# Substitutions in a minibinder against MsrB

The target was peptide methionine sulfoxide reductase MsrB from Herminiimonas arsenicoxydans.

Target sequence: MTEKVIKTDAEWRAMLDDEEYDVTRHAATEAPFSGRYWDHHEHGIYTCVCCNTPLFASDAKFDSGCGWPSYFTALNPDNVKEKIDRAYGMIRTEVICNVCDAHLGHVFNDGPPPTGLRYCINSASLRFDATPDLNES

Starting binder sequence: NREEYLTFARLHRRYLAEGDFPALKELYREYAERFIAQGPEGKDVLYSSFDAHRGRPELRAVYEELHRERPELFPPP

Modelled complex:
Amino acid sequence: MTEKVIKTDAEWRAMLDDEEYDVTRHAATEAPFSGRYWDHHEHGIYTCVCCNTPLFASDAKFDSGCGWPSYFTALNPDNVKEKIDRAYGMIRTEVICNVCDAHLGHVFNDGPPPTGLRYCINSASLRFDATPDLNES
Amino acid sequence: NREEYLTFARLHRRYLAEGDFPALKELYREYAERFIAQGPEGKDVLYSSFDAHRGRPELRAVYEELHRERPELFPPP
Repeated sequence: MTEKVIKTDAEWRAMLDDEEYDVTRHAATEAPFSGRYWDHHEHGIYTCVCCNTPLFASDAKFDSGCGWPSYFTALNPDNVKEKIDRAYGMIRTEVICNVCDAHLGHVFNDGPPPTGLRYCINSASLRFDATPDLNES
Repeated sequence: NREEYLTFARLHRRYLAEGDFPALKELYREYAERFIAQGPEGKDVLYSSFDAHRGRPELRAVYEELHRERPELFPPP
């Protein structure tokens, strides 16, 4: 059973900037090519901006061409959950942080090997921790 | 395609910063059919450009007008 992080809306609003709050708490989408990680290539772990849960590893990151950071797998499948999204006349699979319910983005079946998945994630939902254990020496 | 997506995003950002909503409206008219024809990837680029700024009443008004003109290209959010 995953331990949840539960905060009031006021608490989330106080700790997040406007875009982070709108994306994670109200399922907004950052504009394409506007975020901090769509063209980011450092080694490390992408964590939930709200609760710091590790979500994606740089080893799974790839360039999708869509203007958002993209990953072919989650670091730990128990840390994310999925929900059907029907906005704009589309049927998409929403990806949500399983610890704090932050909206992260969507997952598609048009991704690269080995999974065939493309997790298309808002930079505004993520922070990045560079890991010294992946030393490039 | 990536080059078109980047061009659209740069122009959208510029017109929004300038408050040039007539130019924003024309930008949507120019690119919508091409992006929709490219499938989910193009649709994501098109609709996220509105969704990222959905708190702007001027942009909501632009989208409402586009929806009235071409509801098949600009469905409800």

All structures and binding outcomes here were computed, with no affinity measurements behind them.

## Helix 3 and its flanking contacts

Step 1 combined D44→P and S48→I in the binder, and predicted affinity fell. Both original residues had packed against target W68, with D44 also forming a salt bridge to target R92 and S48 touching target T29. The variant had no reliable pose. Proline removed the charge and may have distorted helix 3.

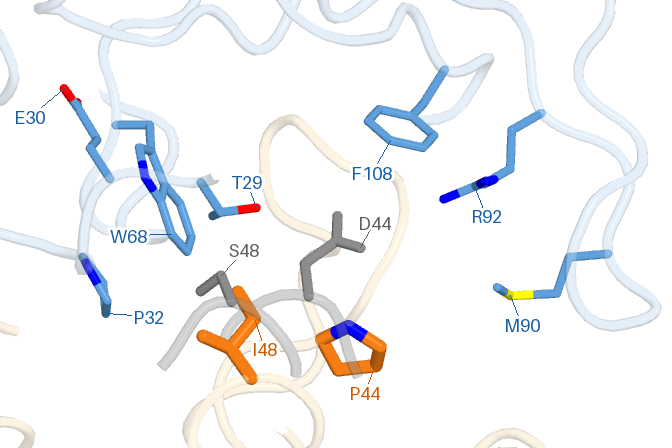
D44→P and S48→I near target T29, W68 and R92, with old side chains gray, new ones orange and target residues blue. Here and below, any dashes link polar atoms that lie close in one sampled model; the text goes by what most predictions agree on, which may be fewer bonds.

Step 2, Y47→E with D51→E, had a negative predicted effect. Binder Y47 had rested against target Y88, while binder D51 hydrogen-bonded to that tyrosine and the backbone of target T29. The new complex could not be modelled confidently, though a carboxylate was plausibly a poor substitute for an aromatic packing surface.

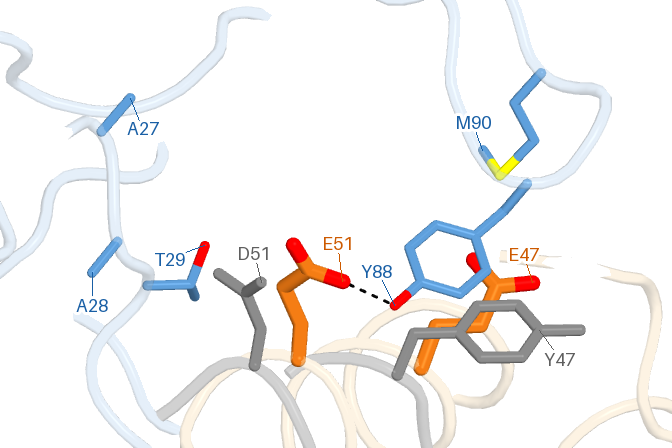
Y47→E and D51→E near target T29, Y88 and M90.

With D51→F in step 3, predicted affinity was essentially unchanged, and the parent was retained. The phenylalanine gave up both hydrogen bonds and lay against target Y88 and M90. Binder V45, S48 and R54 also lost contacts, so the new nonpolar packing apparently only offset the losses.

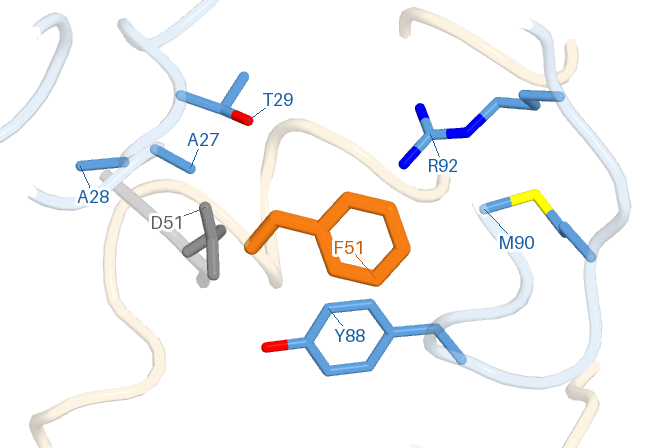
D51→F near target T29, Y88 and M90.

Step 4 paired L6→M with Y63→K, and predicted affinity fell. Binder L6 had touched target F33, and binder Y63, in helix 4, had touched target Y88. Without a dependable pose, the contacts could not show which substitution was responsible.

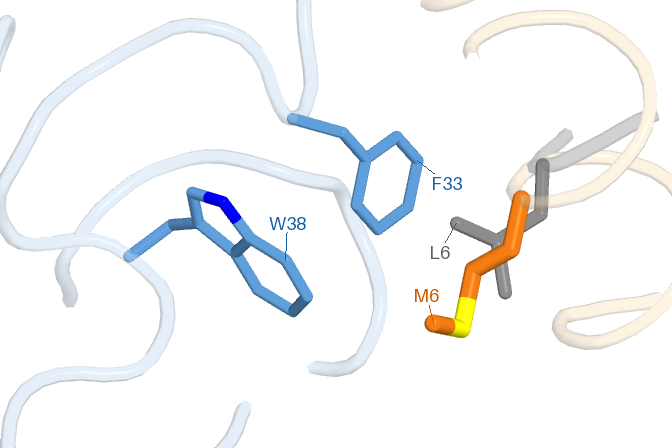
L6→M near target F33 and W38.

The predicted effect of step 5, R54→K with Y63→F, was also negative. Binder R54 had hydrogen-bonded to the backbone of target H26 and packed against target A28. Although the substitutions preserved a positive charge and an aromatic ring, the variant's placement was uncertain and the decline went unexplained.

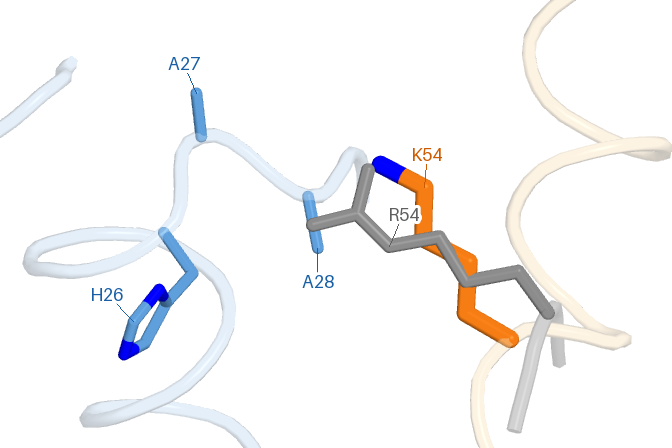
R54→K, with the variant laid onto the earlier design's pose, near target H26, A27 and A28.

Step 6 introduced E41→Q, and predicted affinity rose sharply. Binder E41 had packed against target C66, and the glutamine kept that contact while adding target R118. In helix 1, binder R2 gained a salt bridge to target D63 and contact with target G65, and binder A9 reached target F33. Meanwhile, binder R54 lost its contacts, and D51 lost its bond to the target T29 backbone.

A neutral amide may have suited this site because acidic target residues, including D110, lay nearby. The variant became the parent.

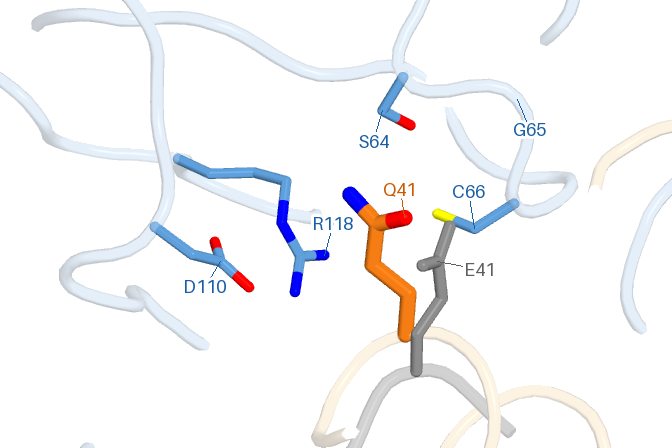
E41→Q near target C66, D110 and R118.

## Contacts around target Y88 and F33

In step 7, Y47→V and P75→W together lowered predicted affinity. Binder V47 still touched target Y88 and M90, as the tyrosine had, and binder W75 added target G89 to the proline's contact with Y88. Binder D51 no longer packed against target T29. The smaller valine may have covered its partners less well, but neither substitution was isolated.

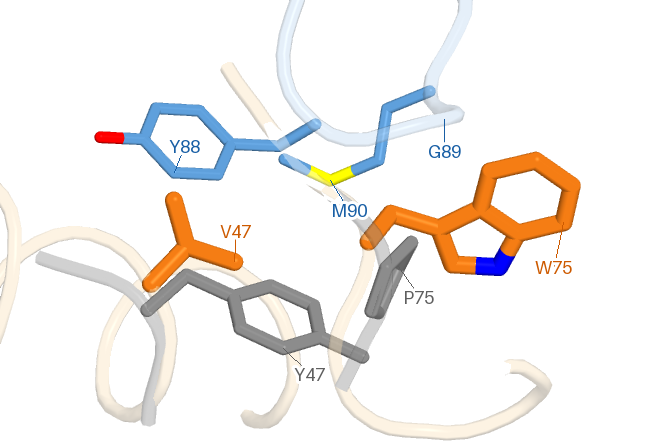
Y47→V and P75→W near target Y88, G89 and M90.

Step 8, Y47→M with D51→Q, had a negative predicted effect. Unlike the tyrosine, binder M47 made no lasting contact with the target. Binder Q51 still touched target T29 and Y88 but lacked the aspartate's hydrogen bonds to them. Binder F50 and Y63 also left target Y88, and binder P40 left target F108, suggesting a broader loosening of the interface.

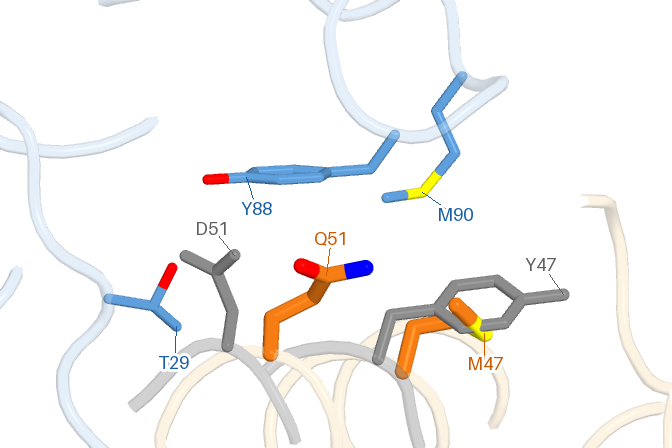
Y47→M and D51→Q near target T29, Y88 and M90.

Predicted affinity fell steeply with Y5→Q and P77→L in step 9. Binder Y5 had spanned target F33 and C66, whereas the glutamine touched only F33. Binder L77 kept the proline's contact with target Y88, but neighboring P76 lost its backbone hydrogen bond to that residue. New contacts from binder L6, Q41 and V45 evidently did not compensate.

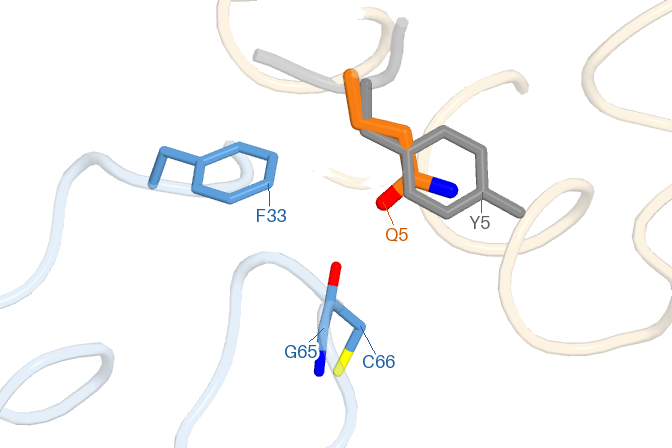
Y5→Q near target F33, G65 and C66.

## The W68–R92 surface and the binder's tail

Step 10 combined D44→G and Y63→D in the binder, with a strongly negative predicted effect. No trustworthy pose emerged. The substitutions removed the side chain that had engaged target W68 and R92 and the ring that had met target Y88. Glycine may also have destabilized helix 3.

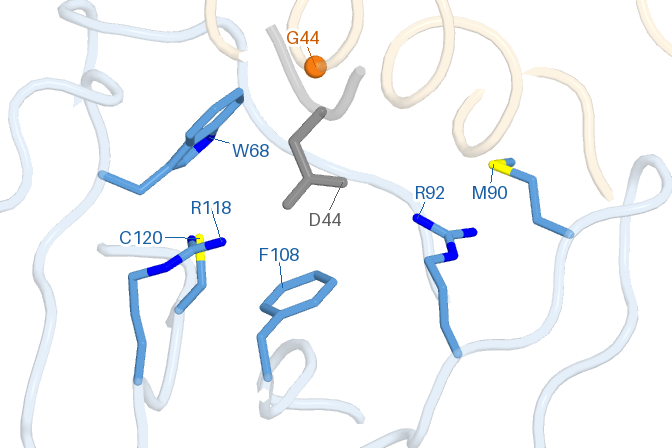
D44→G near target W68, R92 and F108.

For D44→E with F50→V in step 11, the fall in predicted affinity was large. The longer acid still packed against target W68 and reached F108, but its salt bridge switched from target R92 to R118. Binder V50 only grazed target Y88, against which the phenylalanine had packed. Binder D51 lost target T29, and binder A9 lost target F33. Either the shifted charge or the reduced packing could have contributed.

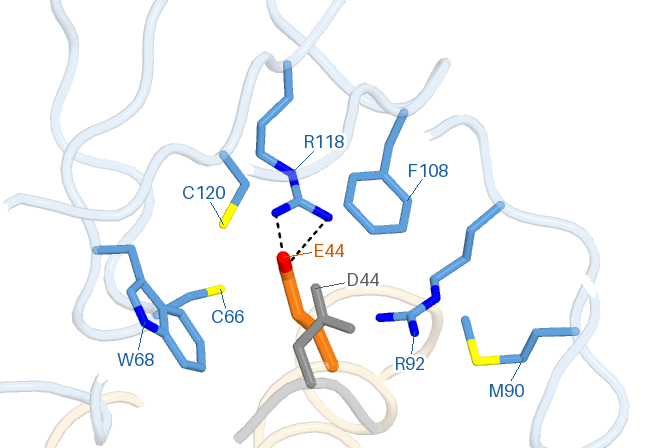
D44→E near target W68, R92, F108 and R118.

Step 12 made D44→W and S48→N, and predicted affinity again fell sharply. The tryptophan spread across target W68, R92, H106, F108 and C120 but could not form a salt bridge. Binder N48 kept the serine's contact with target W68 and added T29, while binder D51 lost its hold on T29. The broader packing seemed insufficient to replace these polar interactions.

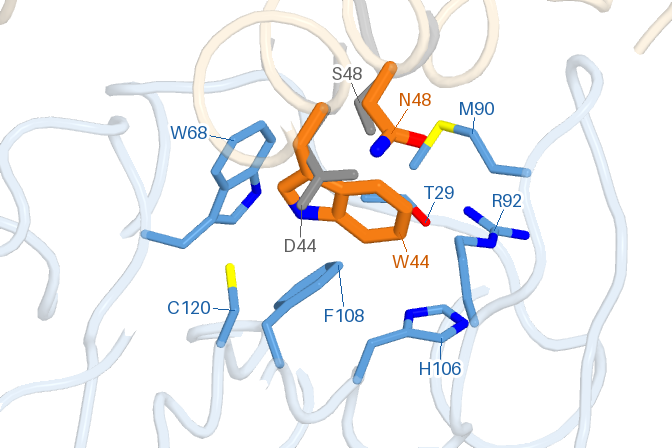
D44→W and S48→N near target T29, W68, R92, H106, F108 and C120.

In step 13, P76→G had a large negative predicted effect. Binder P76 had formed a backbone-to-backbone hydrogen bond with target Y88, and the variant could not be placed with confidence. Because glycine has the backbone atoms needed for that bond, the proline probably mattered by holding the tail in a suitable shape.

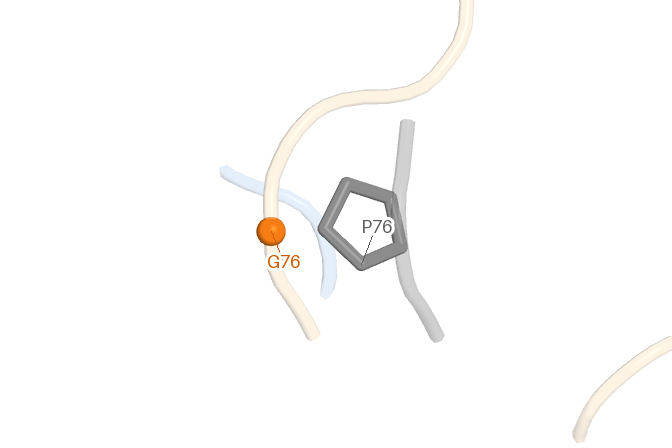
P76→G, with no target residue close enough to be drawn.

## Helix 1 and the adjoining surface

Step 14 made Y5→Q alone, and predicted affinity fell steeply. As in step 9, the glutamine kept target F33 and lost C66. Binder R2 also lost target G65, A9 lost target F33, and V45 exchanged target C66 for P32. This substitution was thus sufficient for a large decline without P77→L, possibly by unsettling helix 1.

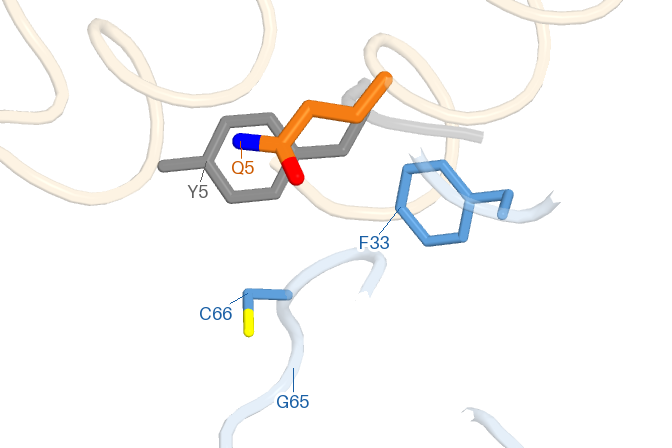
Y5→Q near target F33, G65 and C66.

With R2→K and Y5→K in step 15, predicted affinity rose, and the variant became the parent. Binder K2 preserved the arginine's salt bridge to target D63 and its contact with target G65. Binder K5 touched target F33 but not C66, and binder V45 gained target P32.

Losing the ring and its C66 contact therefore did not by itself explain the glutamine result. Lysine's longer aliphatic stem or its charge may have suited the site, and binder A9 stayed against target F33, but the gain belonged to the pair of substitutions.

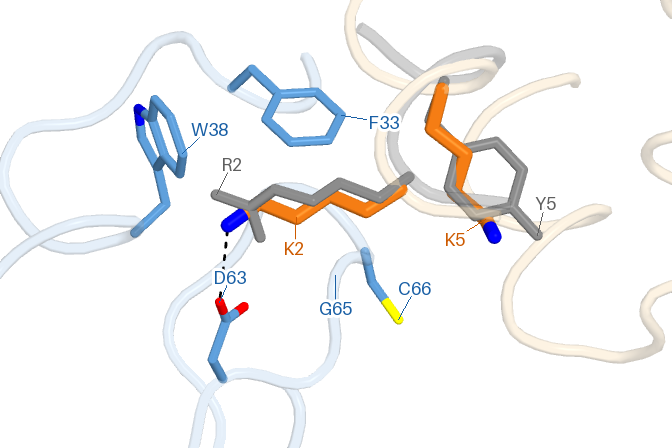
R2→K and Y5→K near target F33, D63, G65 and C66.

Step 16, A9→T with D44→E, had a negative predicted effect. Binder T9 added target P32 to the alanine's contact with F33. Binder E44 again packed against target W68 and F108 and paired with R118 instead of R92. The recurrence of this switch suggested that the shorter aspartate fitted better, although glutamate was never tested alone.

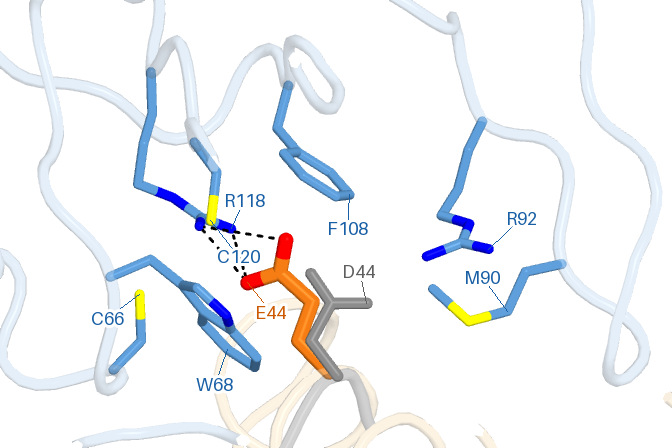
D44→E near target W68, R92, F108 and R118.

## Design preferences at the MsrB surface

The best design carried E41→Q, R2→K and Y5→K. Its predicted affinity was far above that of the starting binder, and its interface was modelled with confidence.

Final binder sequence: NKEEKLTFARLHRRYLAEGDFPALKELYREYAERFIAQGPQGKDVLYSSFDAHRGRPELRAVYEELHRERPELFPPP

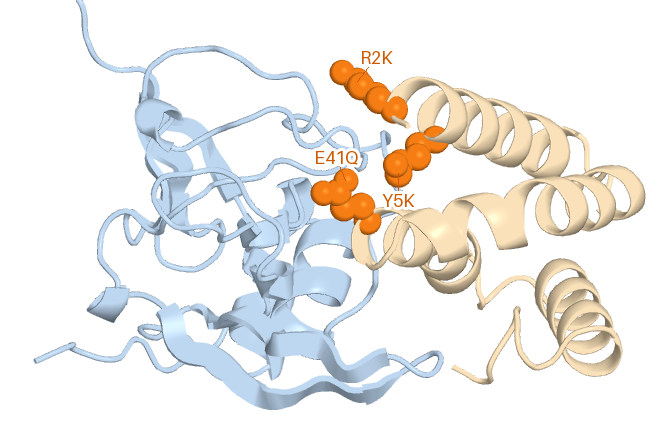
The whole final complex, with the target pale blue, the binder pale orange and side chains differing from the start as orange spheres.

In helix 3 of the binder, the predictions favored neutral glutamine over glutamate at position 41, beside target C66 and R118. At position 44 they favored aspartate, packed against target W68 and paired with R92. Every replacement there accompanied a decline, though always with a second substitution.

Around target Y88, the predictions favored retaining binder Y47, F50 and Y63 for aromatic packing, on evidence from paired substitutions, and the rigid P76 for its backbone bond. Binder position 51 accepted either a hydrogen-bonding aspartate or a nonpolar phenylalanine. In helix 1, they favored lysines together at positions 2 and 5, facing target D63 and F33 respectively, with L6 and A9 also against F33.

The clearest substitutions to avoid were Y5→Q and P76→G, each sufficient for a large fall in predicted affinity. Designs that added packing but gave up the salt bridge to target R92 were also disfavored.